The target is a secretion system C-terminal sorting domain-containing protein from a Bacteroidales bacterium.

Target sequence: MQSNSVMVLVLNNTLYVNLGKIIKRGNLIIHDASGKTIFKEQIEETNYEVIKLDQPQGKYWITIDSENDLTKKTFHLK

Starting nanobody, numbered sequentially along the chain: QVQLQESGGGLVQAGGSLRLSCAASGRGAILLVMGWFRKAPGKEREFVAAIVWSTGSIYYADSVKGRFAFSRDNAKNTVYLQMNSLKPEDTAVYYCVAIMIPRDPLNRRVMNFYWGQGTQVTVSS

Predicted starting complex, target first:
Amino acid sequence: MQSNSVMVLVLNNTLYVNLGKIIKRGNLIIHDASGKTIFKEQIEETNYEVIKLDQPQGKYWITIDSENDLTKKTFHLK
Amino acid sequence: QVQLQESGGGLVQAGGSLRLSCAASGRGAILLVMGWFRKAPGKEREFVAAIVWSTGSIYYADSVKGRFAFSRDNAKNTVYLQMNSLKPEDTAVYYCVAIMIPRDPLNRRVMNFYWGQGTQVTVSS
């Protein structure tokens, strides 16, 4: 059980991502159902990201890749 | 310091109604989202309804659309959840949630999900 788990709330096409801890350096990557990368950004000195996605409804994956931690979560756009 | 005050839970027969409220208070924070999640025994916490504060856009989980109505009072930083046509499946602890960032520019990179204490809603058949 992770005490600093990532939480993702999706409201329409906007993701509110709590990273669970302050990440000094890392990458946030979103893939669609086919495995195609549709969004990538660097994480710098923050514990959250707010991301607007202009993408079709469906299932997606978010990956948070930081120095000592890799987290994957699924989410749906409706 | 941010505080959430919830009220309105209780026991009601199936088909009945309840109204939940949640007031957010505190200085030094910018409110982005307010809403409701619920936790039933043996199930994971699930999204119910929320509002994006700046736009006023309201979103519902599919399981409650048409039965629950979300509203807010901007002056009081308060949200309400009118729950109609209640079913036994709606039995859960309902949690108010607020997503906020600090007003202080030096702390703008710190976003928090603030949770209320929860209020029990029990729907008897």
């Amino acid at each position: 059980m992770q005490s600093n788990s990532v939480m993702v709330l999706v409201l329409n096409n906007t993701l509110y991502v709590n990273l669970g801890k302050i990440i000094k350096r890392g990458n946030l990557i979103i893939h669609d159902a086919s495995g195609k990368t549709i969004f990538k950004e660097q994480i710098e000195e923050t514990n959250y990201e707010v991301i607007k996605l202009d993408q079709p409804q469906g299932k997606y994956w978010i990956t948070i890749d930081s120095e000592n931690d890799l987290t994957k979560k699924t989410f749906h756009l409706k | 310091q941010v505080q959430l005050q919830e009220s309105g839970g209780g026991l009601v027969q199936a088909g009945g109604s309840l109204r939940l409220s949640c007031a957010a208070s505190g200085r030094g924070a910018i409110l982005l989202v307010m809403g409701w999640f619920r936790k039933a025994p043996g199930k994971e916490r699930e999204f119910v309804a929320a509002i994006v504060w700046s736009t006023g856009s309201i979103y519902y989980a599919d399981s409650v659309k048409g039965r629950f109505a979300f509203s807010r009072d901007n002056a009081k930083n308060t949200v309400y959840l009118q729950m109609n046509s209640l079913k036994p499946e709606d039995t859960a602890v309902y949690y108010c949630v607020a997503i906020m960032i600090p007003r202080d520019p030096l702390n703008r990179r710190v976003m928090n999900f603030y949770w209320g204490q929860g209020t029990q809603v029990t729907v008897s058949s």

All structures and binding outcomes here are computed predictions rather than measurements.

## Candidate 1

The binder substitution is F113→H; relative to the starting design, predicted binding deteriorates. F113, in the CDR3 loop, rests against target N18, but the variant cannot be placed reliably. Histidine is smaller and more polar, so it probably replaces that packing poorly.

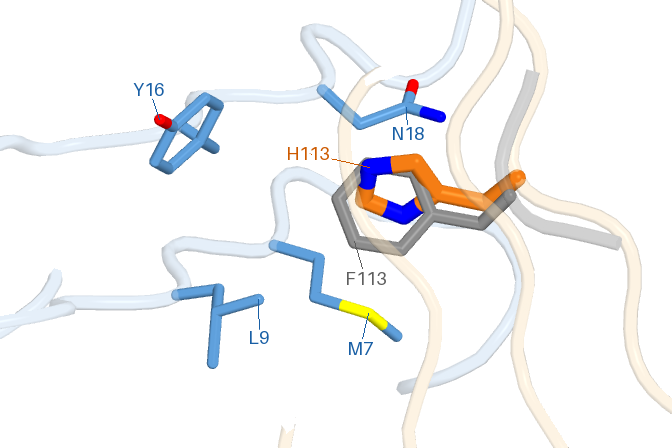
F113→H beside target M7, L9, Y16 and N18, with the old side chain gray, the new one orange and target residues blue. Dashes in these pictures mark polar contacts in a single prediction; the text goes by what most predictions agree on, which may be fewer bonds.

## Candidate 2

Carrying V33→I and I99→P, the binder is predicted to underperform the best design so far. V33 in CDR1 touches target L11 and Y16, and I99 in CDR3 also meets Y16. The new contacts are uncertain; isoleucine may crowd this patch, or proline may distort the backbone.

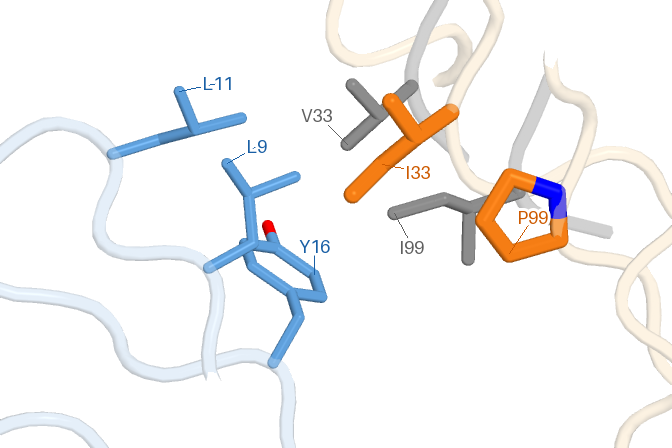
V33→I and I99→P beside target L9, L11 and Y16.

## Candidate 3

Together, V52→Y, R109→M and M111→E reduce predicted target engagement. V52 in CDR2 contacts target L11, while R109 and M111 make backbone hydrogen bonds to target T46 and N47, respectively. No dependable complex emerges. Tyrosine may be too bulky, or glutamate too polar where methionine lay against target Y48.

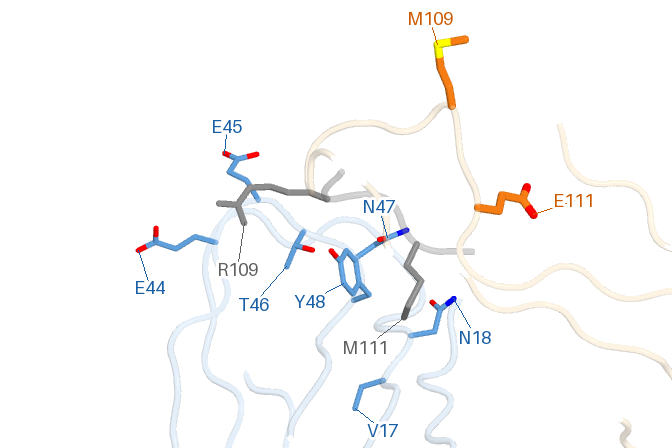
R109→M and M111→E, overlaid on the earlier pose, near target T46, N47 and Y48.

## Candidate 4

With V52→T and R109→S, predicted binding stays about the same. T52 only grazes target L11 and Y16. S109 keeps the backbone hydrogen bond to target T46, which needs no long side chain, but loses its packing there. Binder R108 also loses its bond to target Y48. The starting design is retained.

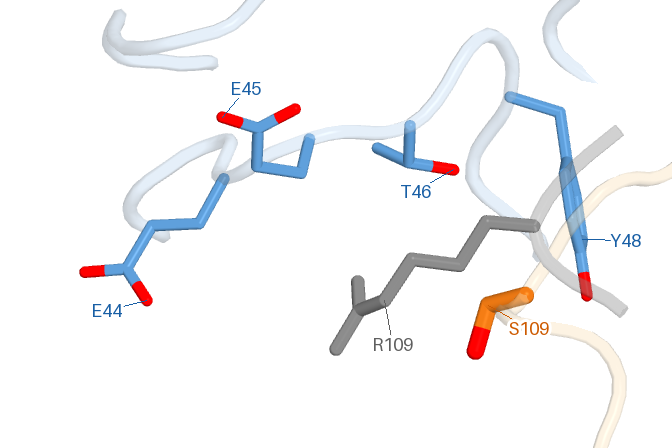
R109→S beside target E44, E45, T46 and Y48.

## Candidate 5

A binder bearing Y59→L, I101→V and F113→H is expected to trail the best design so far. Y59 in CDR2 covers target L11 and N12, and I101 in CDR3 meets target Y48. The new arrangement is unresolved, but F113→H was unfavorable alone and may explain the decline.

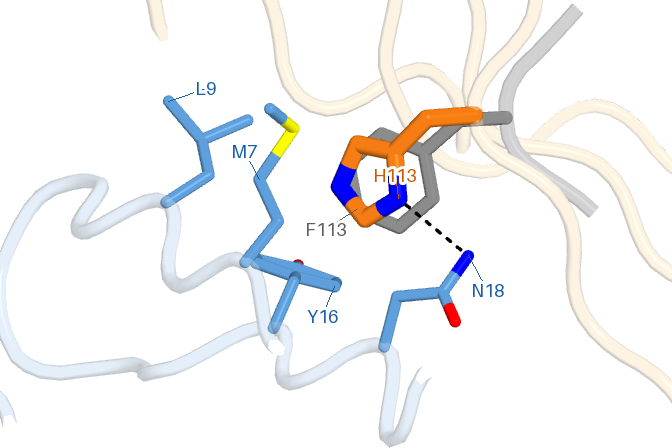
F113→H beside target M7, L9, Y16 and N18.

## Candidate 6

The effect of V33→L, Y59→V and F113→G is weaker predicted engagement. Two aromatic rings disappear, one from target L11 and N12, the other from target N18. Lost packing is a plausible cause, although the variant's position is uncertain.

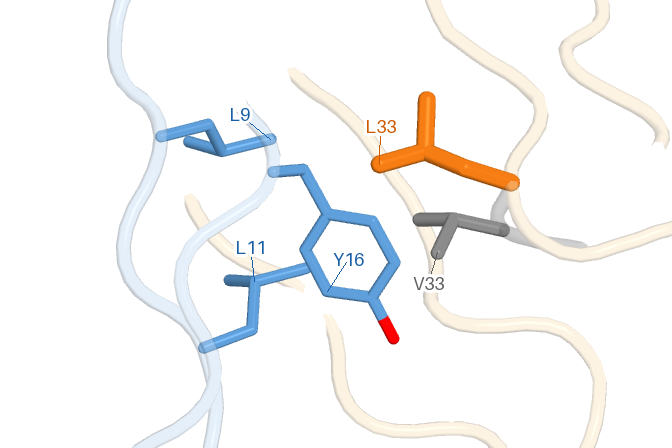
V33→L beside target L9, L11 and Y16.

## Candidate 7

The substitutions are V52→T and R108→L; relative to the best design so far, predicted binding improves. T52 only brushes target L11, and L108 in CDR3 preserves the backbone hydrogen bond to target Y48. Binder I99 now reaches target L9, while binder M111 gains packing and a backbone hydrogen bond with target N18. CDR3 may be settling more closely, though neither substitution is tested alone. Both are carried forward.

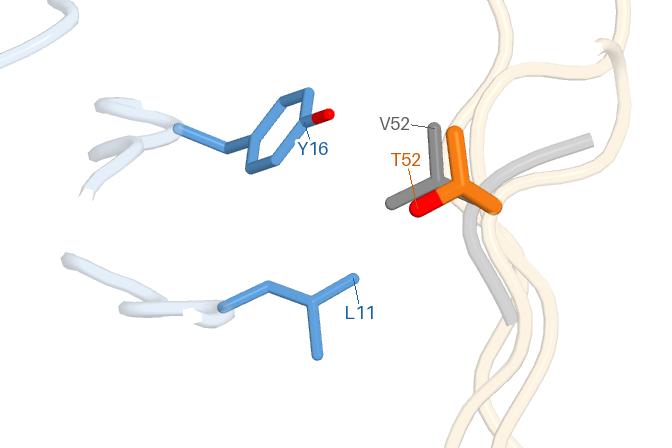
V52→T beside target L11 and Y16.

## Candidate 8

Carrying Y59→L, L108→A and N112→I, the binder falls far below the best design so far in predicted binding. It gives up the ring against target L11 and N12, shortens residue 108 and places a hydrophobic group where N112 skimmed target N18 and N47. Without a trustworthy complex, any of these could be responsible.

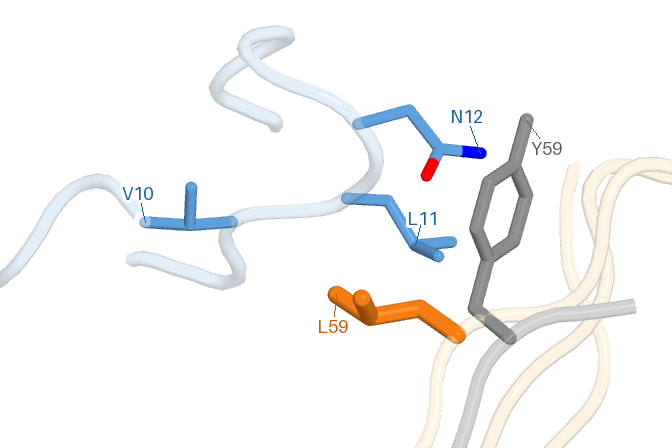
Y59→L beside target V10, L11 and N12.

## Candidate 9

Combining L32→I, R109→F and F113→I sharply reduces predicted engagement. In the best design so far, L32 in CDR1 touches target Y16, R109 lies along target E45 to N47, and F113 spans target M7, L9, Y16 and N18. The replacements cannot be located confidently, but isoleucine may cover that broad patch less well than a flat ring.

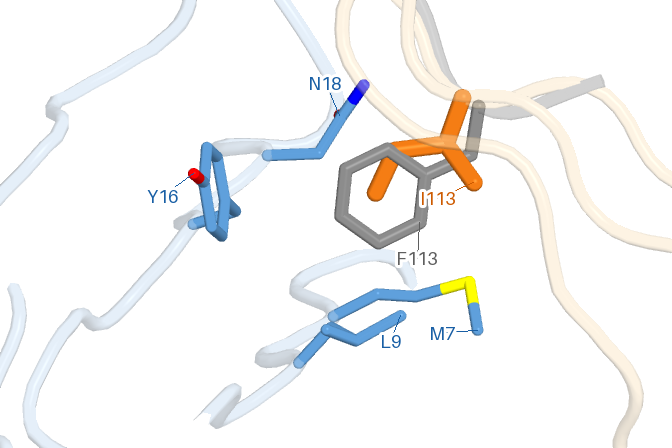
F113→I, overlaid on the earlier pose, near target M7, L9, Y16 and N18.

## Candidate 10

With Y59→F, R109→N and F113→M, predicted binding deteriorates. The binder loses a hydroxyl from the ring at target L11 and N12, a long side chain beside target E45, and the ring at 113. Each could matter, and the modelled complex is too uncertain to distinguish them.

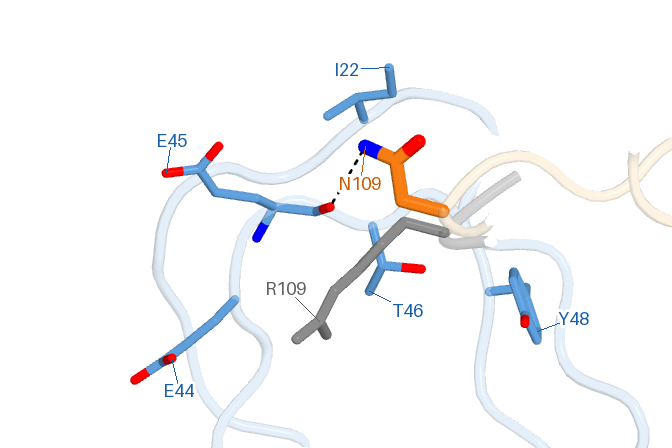
R109→N beside target I22, E44, E45, T46 and Y48.

## Candidate 11

The binder with Y59→T, I99→V and F113→Y is predicted to underperform the best design so far. Its placement is unclear. Smaller residues at 59 and 99 may leave target L11 and L9 less covered, while tyrosine adds a hydroxyl near a largely nonpolar patch.

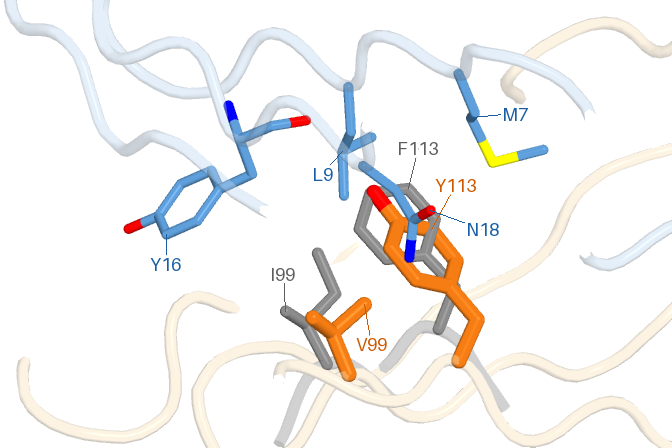
F113→Y and I99→V beside target M7, L9, Y16 and N18.

## Candidate 12

Together, V33→I, S57→I and I99→V lower predicted engagement. I33 adds contact with target L9, but V99 scarcely reaches L9 and loses target Y16. Residue 57 makes no lasting contact in either form. Although binder D62 gains packing against target K78, binder L32, M111 and F113 lose packing with target Y16, N18 and M7, respectively, suggesting a looser central fit.

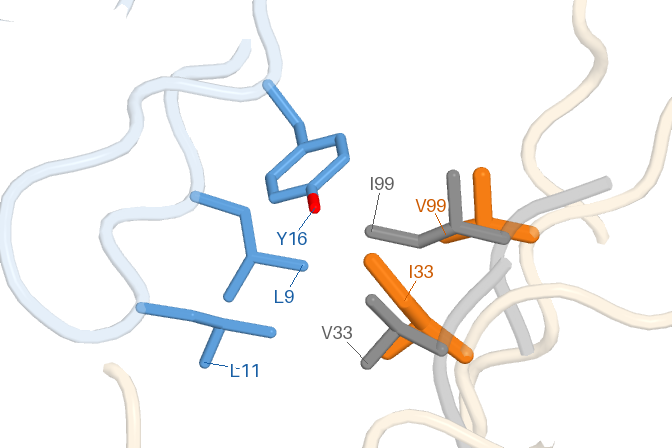
V33→I and I99→V beside target L9, L11 and Y16.

## Candidate 13

The substitution is P102→L; relative to the best design so far, predicted binding improves. Neither residue at this CDR3 position contacts the target consistently, yet binder M111 gains packing against target V17. Removing proline's backbone constraint may let the loop adjust. L102 is carried forward.

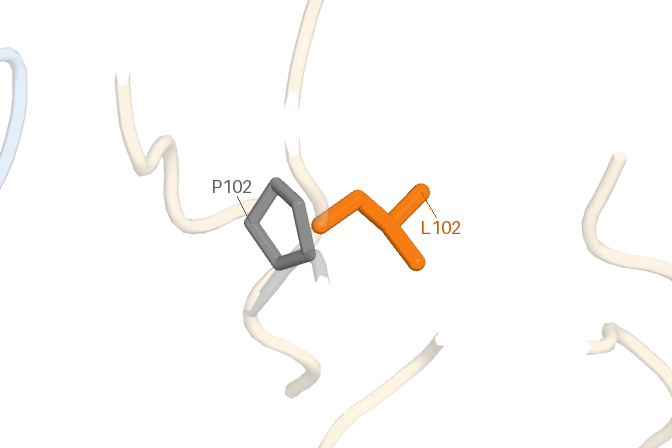
P102→L, with no target residue close enough to be drawn.

## Candidate 14

Carrying I99→T and R109→S, the binder is expected to perform far worse than the best design so far. R109 by now only grazes target N47 and Y48, whereas I99 sits against target L9 and Y16. No reliable structure results, but since R109→S was tolerated in candidate 4, polar threonine on that hydrophobic surface is the likelier cause.

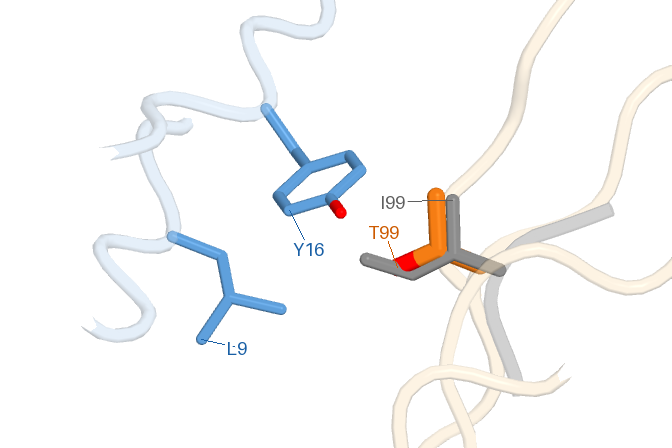
I99→T beside target L9 and Y16.

## Candidate 15

The effect of Y59→H, M100→F and I101→Y is much weaker predicted engagement. Y59 contacts target L11 and N12, and I101 contacts target Y48, while M100 in CDR3 has no stable target partner. The variant's geometry is unresolved, so contacts do not explain the drop.

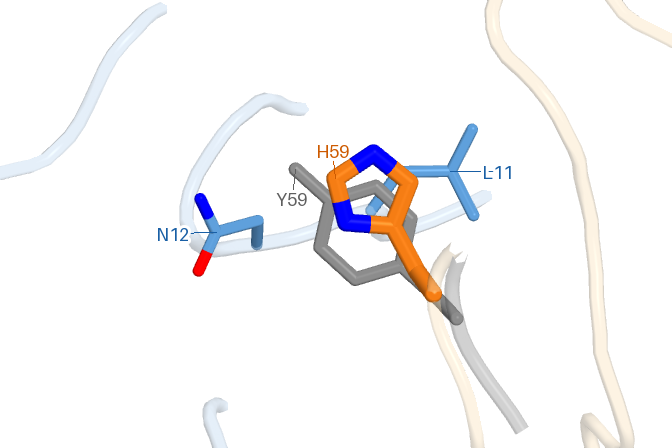
Y59→H beside target L11 and N12.

## Candidate 16

With Y59→H, I101→Y and D104→T, predicted binding improves. H59 keeps a ring against target L11 and N12, Y101 meets the aromatic target Y48, and residue 104 still lacks steady contact. Binder N112 gains packing with target Q2 and a hydrogen bond to target N47, while binder M111 trades packing on target N18 for Y16. Comparison with candidate 15 suggests that M100→F is harmful, D104→T is helpful, or both. All three new substitutions are kept.

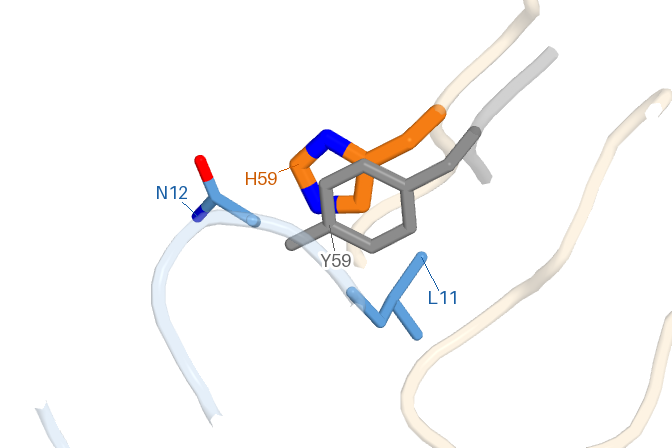
Y59→H beside target L11 and N12.

## The final design

Candidate 16 is the best overall, carrying V52→T, Y59→H, I101→Y, P102→L, D104→T and R108→L. Its predicted binding is far better than that of the starting design, and its interface is modelled with moderate confidence.

Final sequence: QVQLQESGGGLVQAGGSLRLSCAASGRGAILLVMGWFRKAPGKEREFVAAITWSTGSIHYADSVKGRFAFSRDNAKNTVYLQMNSLKPEDTAVYYCVAIMYLRTPLNLRVMNFYWGQGTQVTVSS

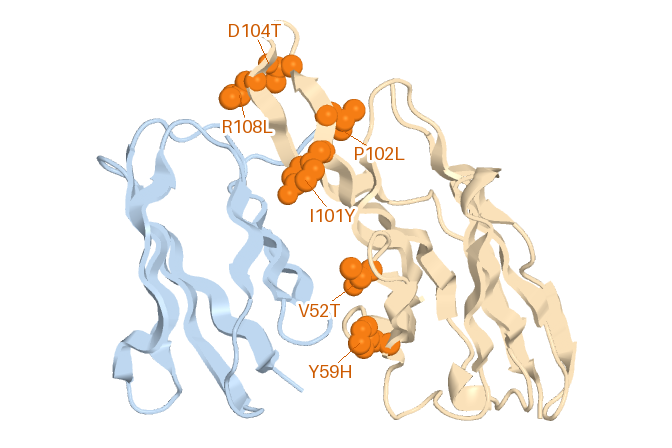
The final complex, with the target pale blue, the binder pale orange and side chains that differ from the start as orange spheres.

The predictions favor hydrophobic cover over the target's strand residues M7, L9, L11 and Y16. Binder V33, I99 and F113 supply it, supported by F37, F47, A50 and W115. A ring suits binder position 59, and isoleucine or tyrosine at 101 can meet target Y48. Further along CDR3, L108 rests on target I22, R109 and N112 offer polar groups near target Y48 and N47, and M111 combines nonpolar packing with backbone hydrogen bonds to target N18 and N47. Leucine is favored over proline at 102, probably indirectly.

The predictions discourage replacing F113, shrinking I99 or making it polar, enlarging V33, and introducing charge at 111 or phenylalanine at 100. Apart from F113→H, these cautions rest on combined substitutions and remain inferences.